Engineer: Which surface of the target does this nanobody cover? The target is a T9SS type A sorting domain-containing protein from Flavobacteriaceae, possibly just one domain of it.

Target: MHPNPAINFLQISGLIETQDYKIYNSLGKEVKNGSISNQEKINIQNLTKGIYFLNFANGSTFKFLKE

Starting nanobody: DVQLVESGGGLVQAGGSLRVSCAASGRTSRIHSMGWFRQAPGKEREFVAAIMLSDGSTYYADSVKGRFTISRDSAKNTVYLQMNSLKPEDTAVYYCAALVVRRDPSEGRINLTFYWGQGTQVTVSS

Backbone model:
């Protein structure tokens, strides 16, 4: 069994403009927010293990697992 | 890499209906979701609708709920937007979008990439 490498950031590409974002935990609490431009990264290093939701101001949502 | 091609735009009278289509090609196996955005002259591009390819869940902007339906033909990697009860304020260029997700554990990241089509014009006359 191989150890899984840690995931420390989300890289965002293909944005046509700077977007505000928010990250929510599985309880619906906002745990991080900011602004992101094309090809920038969101640092998730300090998030604890669990399920999270990334919402962009343009309405897009992405569910991810921090391991 | 994903290429998106929209079709089906046109001129329609208020109260009418129109269906736009988006065909995805290329490396489509990593597409997480597909959807539609629109941009009217002088306005920012805004979200319209999305469908999650894993389970078919759909999401809509409040301004189109009850009037627009997003759907998918999984055999053809194609999504559709059925637009009913069209209003002049629905006039815009409609862009297909795909969100592609790639995990890169060797660099400790998840890559989220938006791909865009060239757009199709929808014009609703009063």
């Amino acid at each position: 069994m191989h150890p899984n490498p840690a995931i420390n950031f989300l890289q965002i590409s293909g944005l046509i403009e700077t977007q505000d974002y928010k990250i929510y935990n599985s309880l619906g609490k906002e745990v991080k927010n900011g602004s992101i431009s094309n090809q920038e990264k969101i640092n998730i290093q300090n998030l604890t293990k669990g399920i999270y939701f990334l919402n962009f101001a343009n309405g897009s949502t992405f569910k991810f697992l921090k391991e | 890499d994903v290429q998106l091609v929209e079709s089906g735009g046109g001129l329609v009278q208020a109260g009418g209906s129109l269906r736009v289509s988006c065909a995805a090609s290329g490396r489509t196996s990593r597409i997480h979701s597909m959807g539609w955005f629109r941009q009217a002259p002088g306005k920012e591009r805004e979200f319209v609708a999305a469908i999650m390819l894993s389970d078919g869940s759909t999401y809509y902007a409040d301004s189109v709920k009850g009037r627009f339906t997003i759907s998918r033909d999984s055999a053809k990697n194609t999504v559709y937007l059925q637009m009913n009860s069209l209003k002049p304020e629905d006039t815009a260029v409609y862009y297909c979008a795909a969100l592609v997700v790639r995990r890169d554990p060797s660099e400790g990241r998840i890559n989220l990439t938006f791909y865009w089509g060239q757009g199709t014009q929808v014009t609703v006359s009063s």

Analyst: It covers an exposed strand edge and the hydrophobic patch beside it. Numbering runs sequentially along each chain. The binder's CDR3 pairs backbone to backbone with target Asn8, Phe9, Gln11 and Ser13, while binder His32, Val101, Ile110 and Leu112 gather around target Phe62. Every structure and every gain, loss or tie here is computed rather than measured.

Engineer: Do the binder mutations p.Ile110Lys and p.Leu112Phe together impair binding?

Analyst: Yes, predicted binding is severely impaired. Both original side chains lie against target Phe62, and the variant has no reliable pose. Burying a charge or adding a bulky ring could each be responsible.

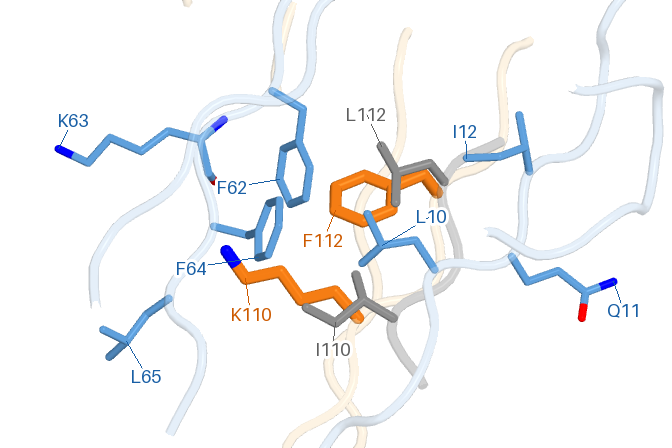
p.Ile110Lys and p.Leu112Phe overlaid on the earlier pose near target Leu10, Ile12 and Phe62, with old side chains gray, new ones orange and target residues blue. The close-ups each come from a single predicted structure, whose polar contacts are dashed; the text counts only contacts that most of the models share.

Engineer: Suppose we introduce p.Val101Ala and p.Pro105Tyr. What happens?

Analyst: Predicted binding increases, making this the current lead. Ala101 still touches target Phe62. Tyr105 rests on target Ile7, which proline only grazed, and binder Arg103 gains a hydrogen bond to target Leu65's backbone and a salt bridge with Glu67. The loop may sit better, though neither mutation can be credited alone.

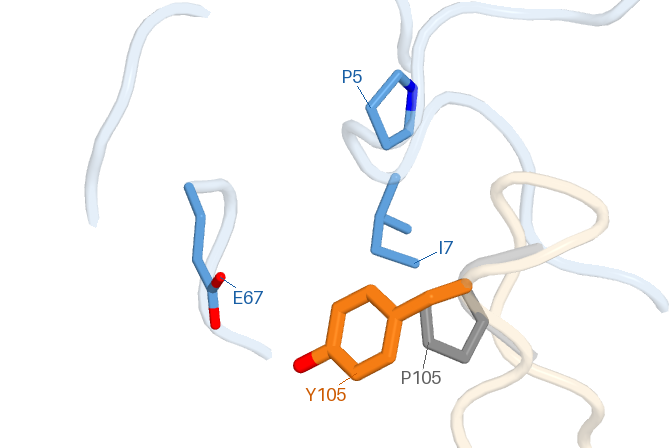
p.Pro105Tyr with target Pro5, Ile7 and Glu67.

Engineer: p.Leu99Val with p.Arg103Tyr: good idea or bad?

Analyst: Bad idea; predicted binding drops. Tyr103 keeps the bond to target Leu65 but lacks the charge to pair with Glu67, a plausible cost. Val99 also loses leucine's faint contact with target Thr61 and Phe62.

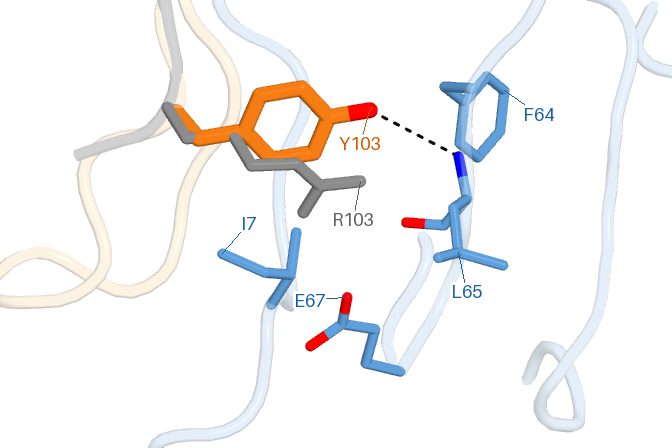
p.Arg103Tyr with target Ile7, Leu65 and Glu67.

Engineer: What do p.Ile110Leu and p.Thr113Ser do to the strength of the complex?

Analyst: They weaken it greatly in the prediction. Leu110 keeps the strand pairing and touches target Leu10, but loses Ile7 and Phe62. Ser113 hydrogen-bonds to target Ser13, while binder Arg103 and Tyr105 lose their holds on Leu65 and Ile7. Leucine's different branching may shift the loop.

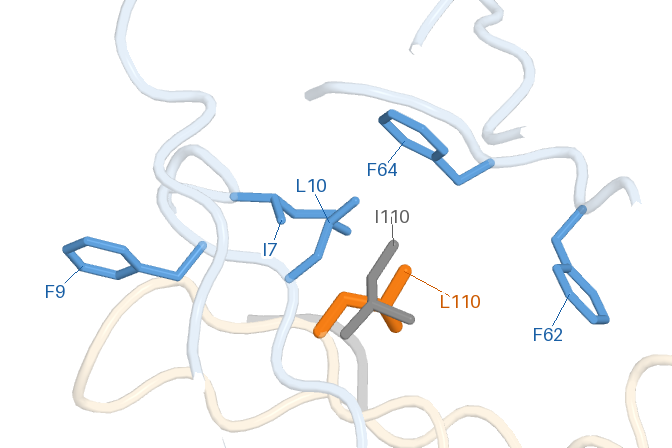
p.Ile110Leu with target Ile7, Leu10 and Phe62.

Engineer: Is p.Leu99Arg an upgrade over the current lead?

Analyst: No, it is a large predicted downgrade, with no dependable pose. Leu99 only brushes target Thr61 and Phe62, but a long, charged side chain may not fit beside that hydrophobic patch.

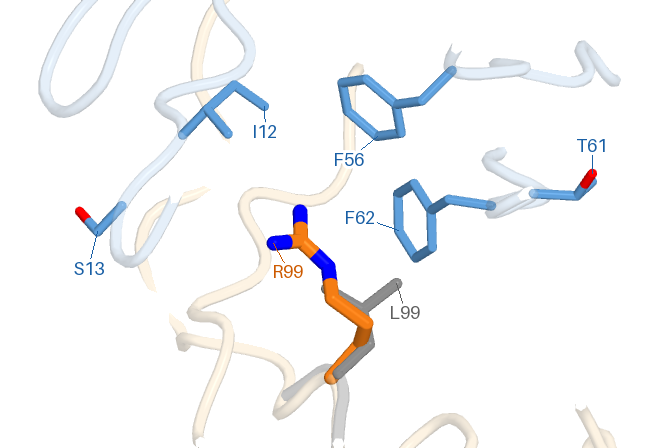
p.Leu99Arg overlaid on the earlier pose, near target Thr61 and Phe62.

Engineer: Classify binding after p.His32Tyr: increased, decreased or unchanged.

Analyst: Increased, by prediction, so it joins the current lead. This CDR1 residue still lies against target Phe62 and now hydrogen-bonds to the backbone of Lys63. Tyrosine's ring and far-reaching hydroxyl seem to suit both jobs.

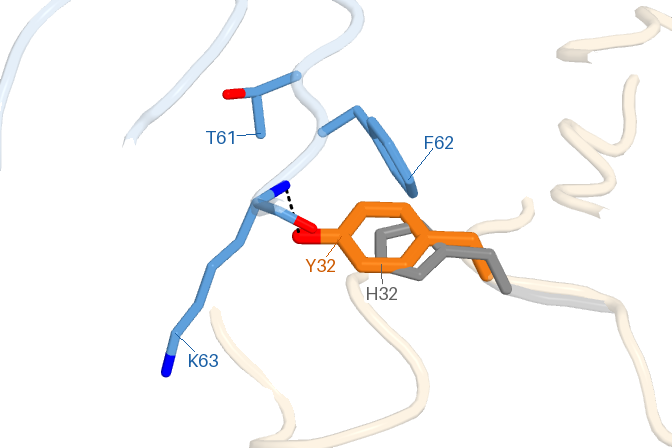
p.His32Tyr with target Thr61, Phe62 and Lys63.

Engineer: Do p.Arg109Gly and p.Ile110Leu impair binding?

Analyst: Yes, heavily, according to the model. Gly109 gives up arginine's contacts with target Gln11 and hardly reaches Phe9. Leu110 keeps target Phe62 this time but trades Ile7 for Asn4 and Ala6. Binder Arg103 loses its Leu65 bond and Tyr105 loses its packing, again suggesting a displaced loop.

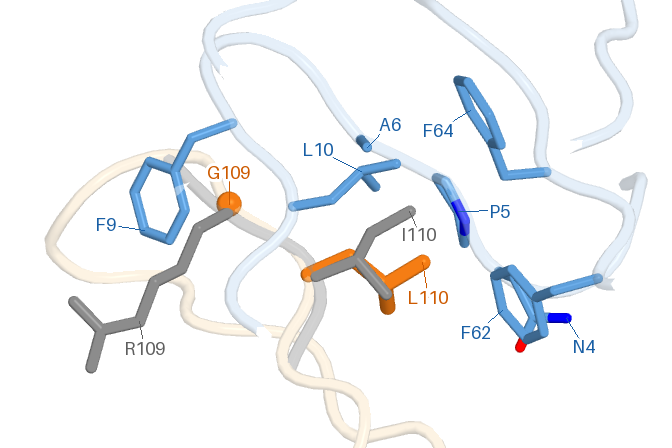
p.Arg109Gly and p.Ile110Leu with target Asn4, Ala6, Phe9 and Phe62.

Engineer: What happens with p.Tyr105Glu and p.Leu112Ile?

Analyst: Predicted binding falls sharply. Ile112 reproduces leucine's contacts, whereas Glu105 abandons target Pro5 and Ile7, and binder Arg103 loses its Leu65 bond. I suspect the glutamate, a poor partner for nonpolar residues.

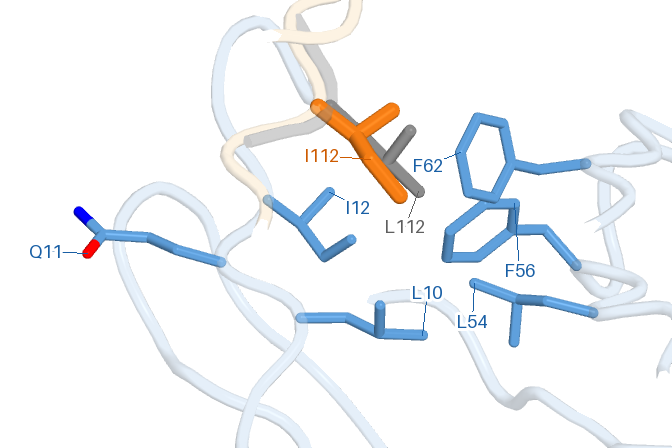
p.Leu112Ile with target Leu10, Ile12 and Phe62.

Engineer: Are p.Tyr32Lys and p.Gly108Ile a good idea?

Analyst: No, computed affinity drops steeply. Lys32 touches target Phe62 but loses the bond to Lys63. Ile108 adds packing along target Pro5 to Asn8, yet loses glycine's backbone pairing with Phe9. The extra packing apparently cannot make up for what is lost.

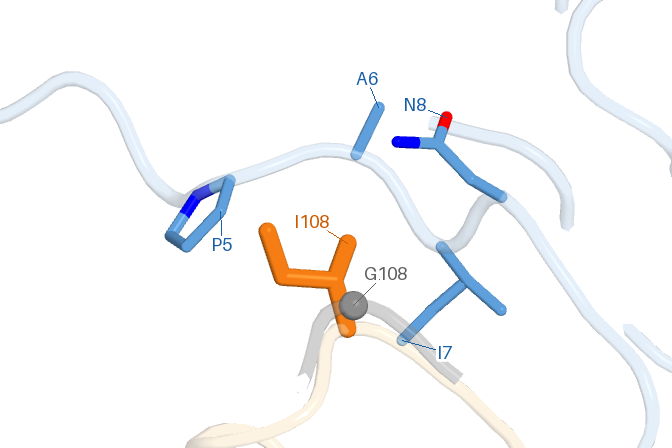
p.Gly108Ile with target Pro5, Ala6, Ile7 and Asn8.

Engineer: What does p.Arg109Ile do to the complex?

Analyst: Nothing notable to its predicted strength, so the current lead stays. Arginine touches target Phe9 and hydrogen-bonds to Gln11, but sits near the like-charged Lys41. Isoleucine simply leans on Gln11 and Lys41. Lost contacts and relieved repulsion may cancel.

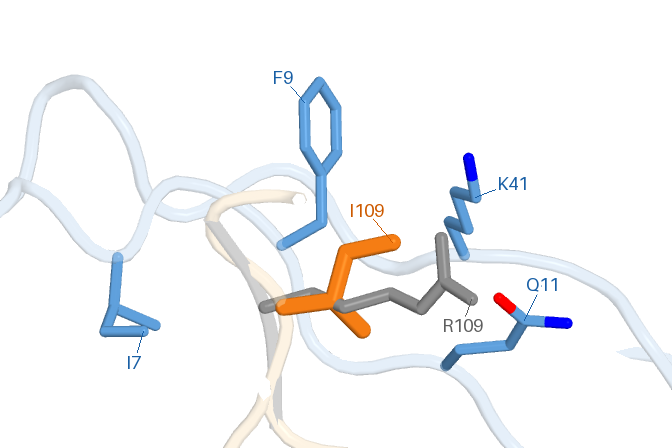
p.Arg109Ile with target Phe9, Gln11 and Lys41.

Engineer: Is p.Asn111Asp with p.Leu112Ile an upgrade?

Analyst: No, it is a predicted sideways move and is not kept. Residue 111 only skims target Gln11 either way, and Ile112 preserves the strand pairing and the packing on Ile12 and Phe62. That tolerance points further toward Glu105 as the earlier problem.

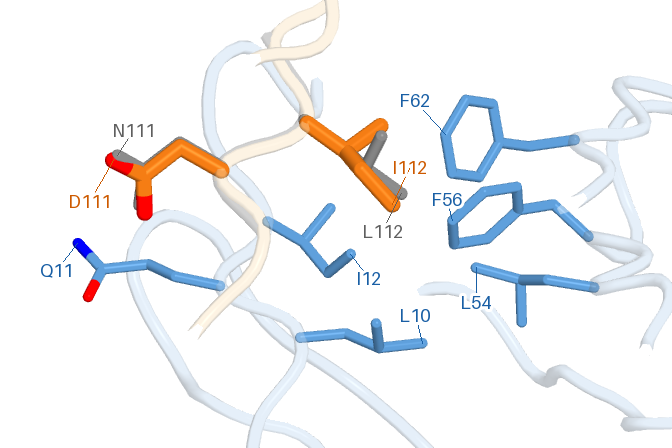
p.Asn111Asp and p.Leu112Ile with target Gln11, Ile12 and Phe62.

Engineer: How would you classify binding with p.Arg103Ile?

Analyst: Decreased, in the prediction. Both the bond to target Leu65 and the salt bridge with Glu67 disappear, leaving a glancing contact with Ile7. Tyrosine also lost that bridge, so positive charge probably helps here.

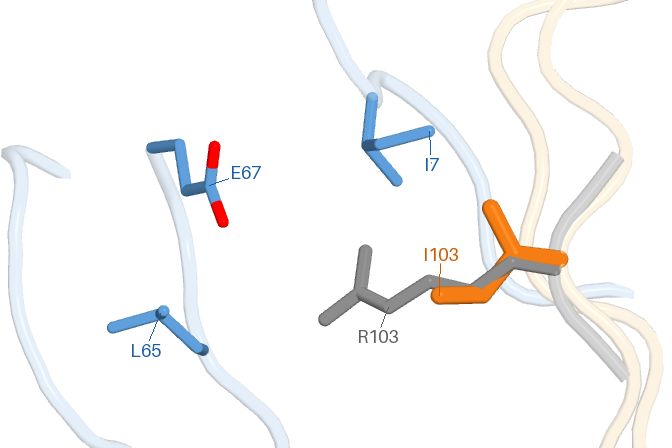
p.Arg103Ile with target Ile7, Leu65 and Glu67.

Engineer: Does p.Tyr32Arg impair binding?

Analyst: Yes, predicted binding is badly impaired. Arginine reaches target Phe62 but makes no bond to Lys63, and binder Arg103 loses its bond to Leu65. As with lysine, a positive charge may be unwelcome near target Lys63.

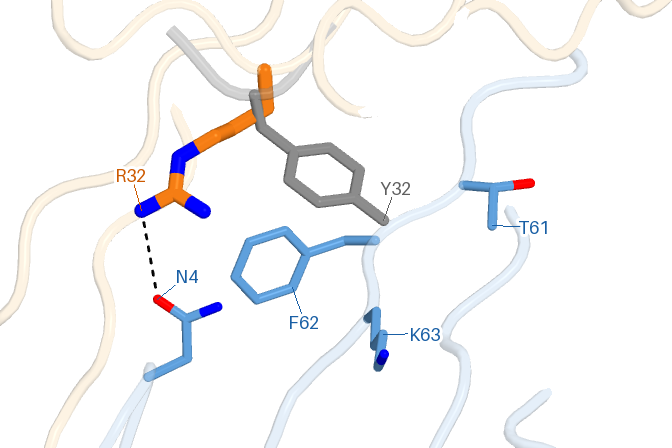
p.Tyr32Arg with target Thr61, Phe62 and Lys63.

Engineer: And if we introduce p.Asp104Gly?

Analyst: Predicted binding decreases dramatically, and no trustworthy pose emerges. Asp104 scarcely meets target Ile7, so contacts do not explain this. Glycine might make the loop too flexible.

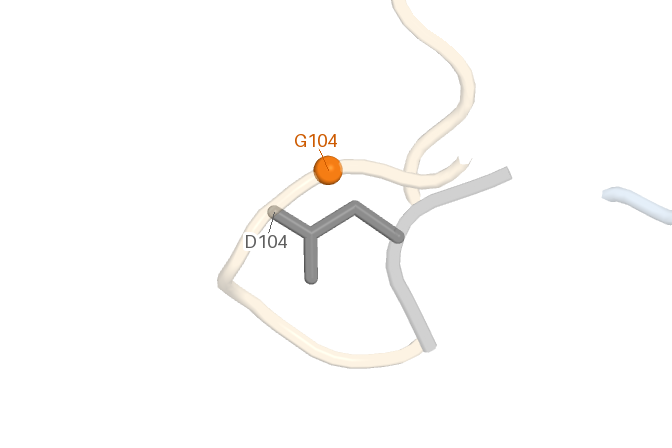
p.Asp104Gly, with no target residue close enough to draw.

Engineer: p.Tyr32Asn: good or bad for binding?

Analyst: Bad; predicted binding drops, though less than with arginine. Asparagine retains contact with target Phe62 but loses the Lys63 bond. It is uncharged, yet probably too short to replace tyrosine.

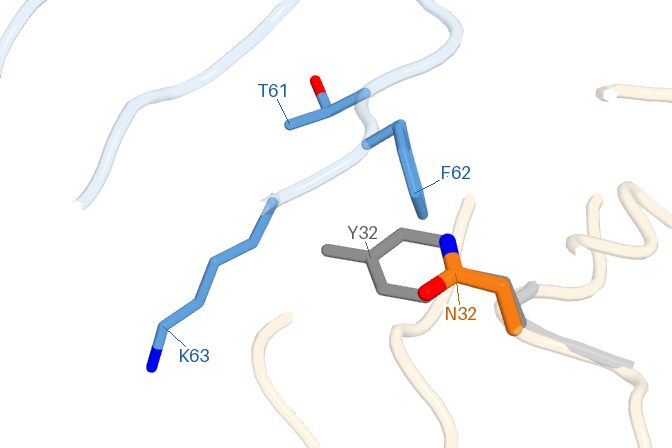
p.Tyr32Asn with target Thr61, Phe62 and Lys63.

Engineer: What do p.Tyr105Phe and p.Ile110Phe do to the complex?

Analyst: They are predicted to weaken it greatly, leaving no credible pose. Residue 105 loses only a hydroxyl, while 110 must fit a ring where isoleucine nestles among target Ile7, Leu10 and Phe62. Crowding there seems the likelier cause, but this step cannot separate them.

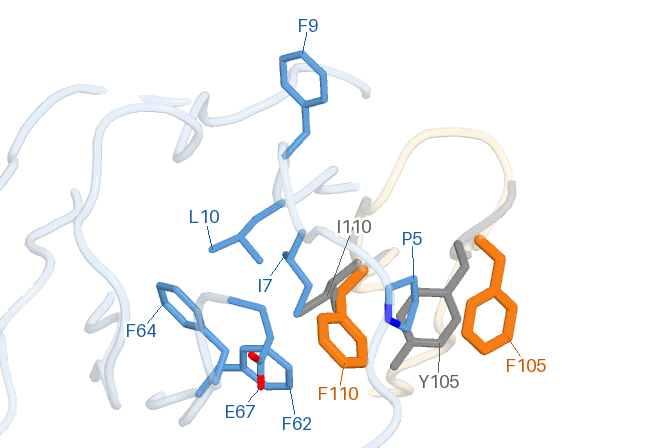
p.Tyr105Phe and p.Ile110Phe with target Pro5, Ile7, Leu10 and Phe62.

Engineer: Are p.Tyr105Arg and p.Arg109Met an upgrade?

Analyst: No, a predicted downgrade. Met109 lies along target Phe9, Gln11 and Lys41, without arginine's hydrogen bond. Arg105 leaves target Pro5 and Ile7 and just grazes Asn4, and binder Arg103 loses its Leu65 bond. Since 109 tolerated isoleucine, losing Tyr105 probably matters more.

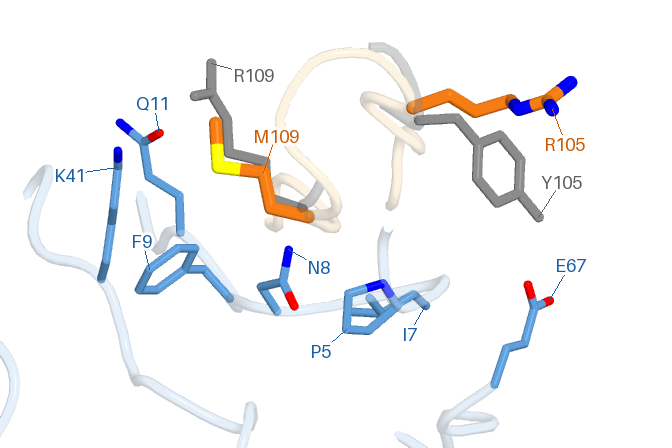
p.Tyr105Arg and p.Arg109Met with target Pro5, Ile7, Phe9 and Lys41.

Engineer: Classify the effect of p.Tyr59Asp with p.Thr113Arg.

Analyst: Predicted binding is greatly decreased. Tyr59, in CDR2, rests on target Thr61, whereas aspartate only brushes target Gly59. Arg113 largely loses threonine's contact with target Ser13. Both replace packing with a charge, and either could be responsible.

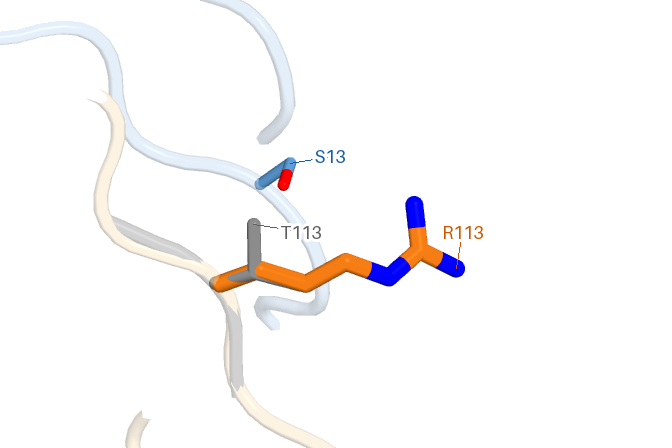
p.Thr113Arg with target Ser13.

Engineer: Do p.Arg102Tyr and p.Arg109Val impair binding?

Analyst: No, they improve predicted binding and enter the current lead. Residue 102 has no stable target contact before or after. Val109 keeps target Phe9, gives up Gln11 and removes the charge near Lys41, while binder Tyr105 gains a hydrogen bond to target Glu67. Less repulsion may help, but isoleucine removed that charge without benefit, so the contacts leave the gain partly unexplained.

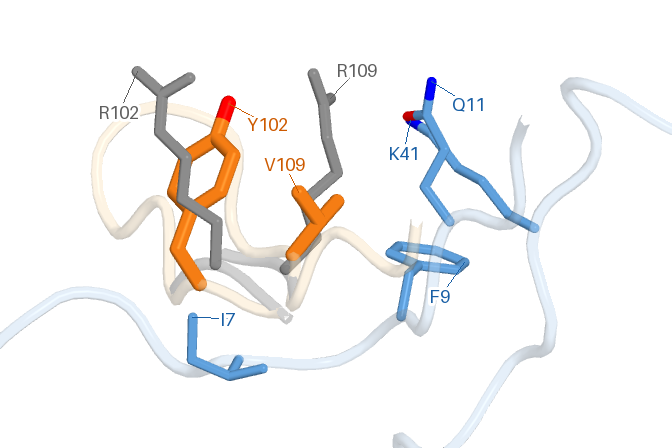
p.Arg102Tyr and p.Arg109Val with target Phe9, Gln11 and Lys41.

Engineer: Which design comes out best overall?

Analyst: That one, carrying p.His32Tyr, p.Val101Ala, p.Arg102Tyr, p.Pro105Tyr and p.Arg109Val. It is predicted to bind far better than the start, with moderate confidence in the modelled interface.

Final nanobody: DVQLVESGGGLVQAGGSLRVSCAASGRTSRIYSMGWFRQAPGKEREFVAAIMLSDGSTYYADSVKGRFTISRDSAKNTVYLQMNSLKPEDTAVYYCAALVAYRDYSEGVINLTFYWGQGTQVTVSS

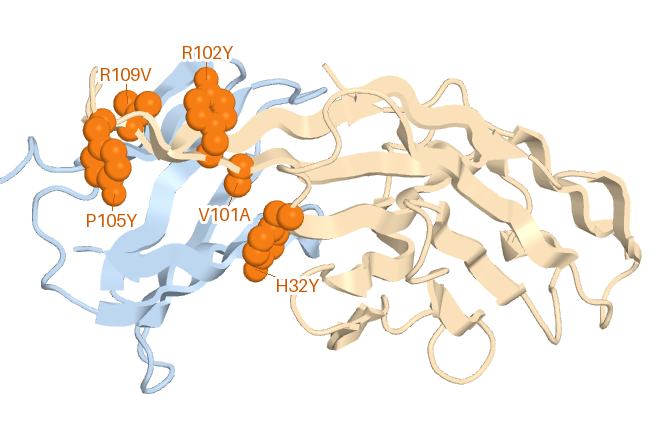
The final complex, with the target pale blue, the binder pale orange and side chains that differ from the start as orange spheres.

Engineer: So what does this target want from a binder?

Analyst: The predictions favor a CDR3 that pairs with the target's strand edge through Gly108, Ile110, Leu112 and Phe114, and lays hydrophobic side chains beside it. Ile110 fits among target Ile7, Leu10, Phe62 and Phe64, and every variant replacing it fares far worse, though each carries another mutation. Position 112 accepts leucine or isoleucine, and 109 can be branched and nonpolar.

Around that core, they favor Tyr32 for target Phe62 and the Lys63 backbone, Arg103 for target Leu65 and Glu67, and Tyr105 for target Ile7 and Glu67. Binder Phe114, Trp116 and the framework contacts go untested.

They disfavor arginine at binder 32 or 99 and glycine at 104. Less certainly, because these come in paired mutations, they disfavor charges at 59, 105, 110 or 113, rings at 110 or 112, and bulk at 108.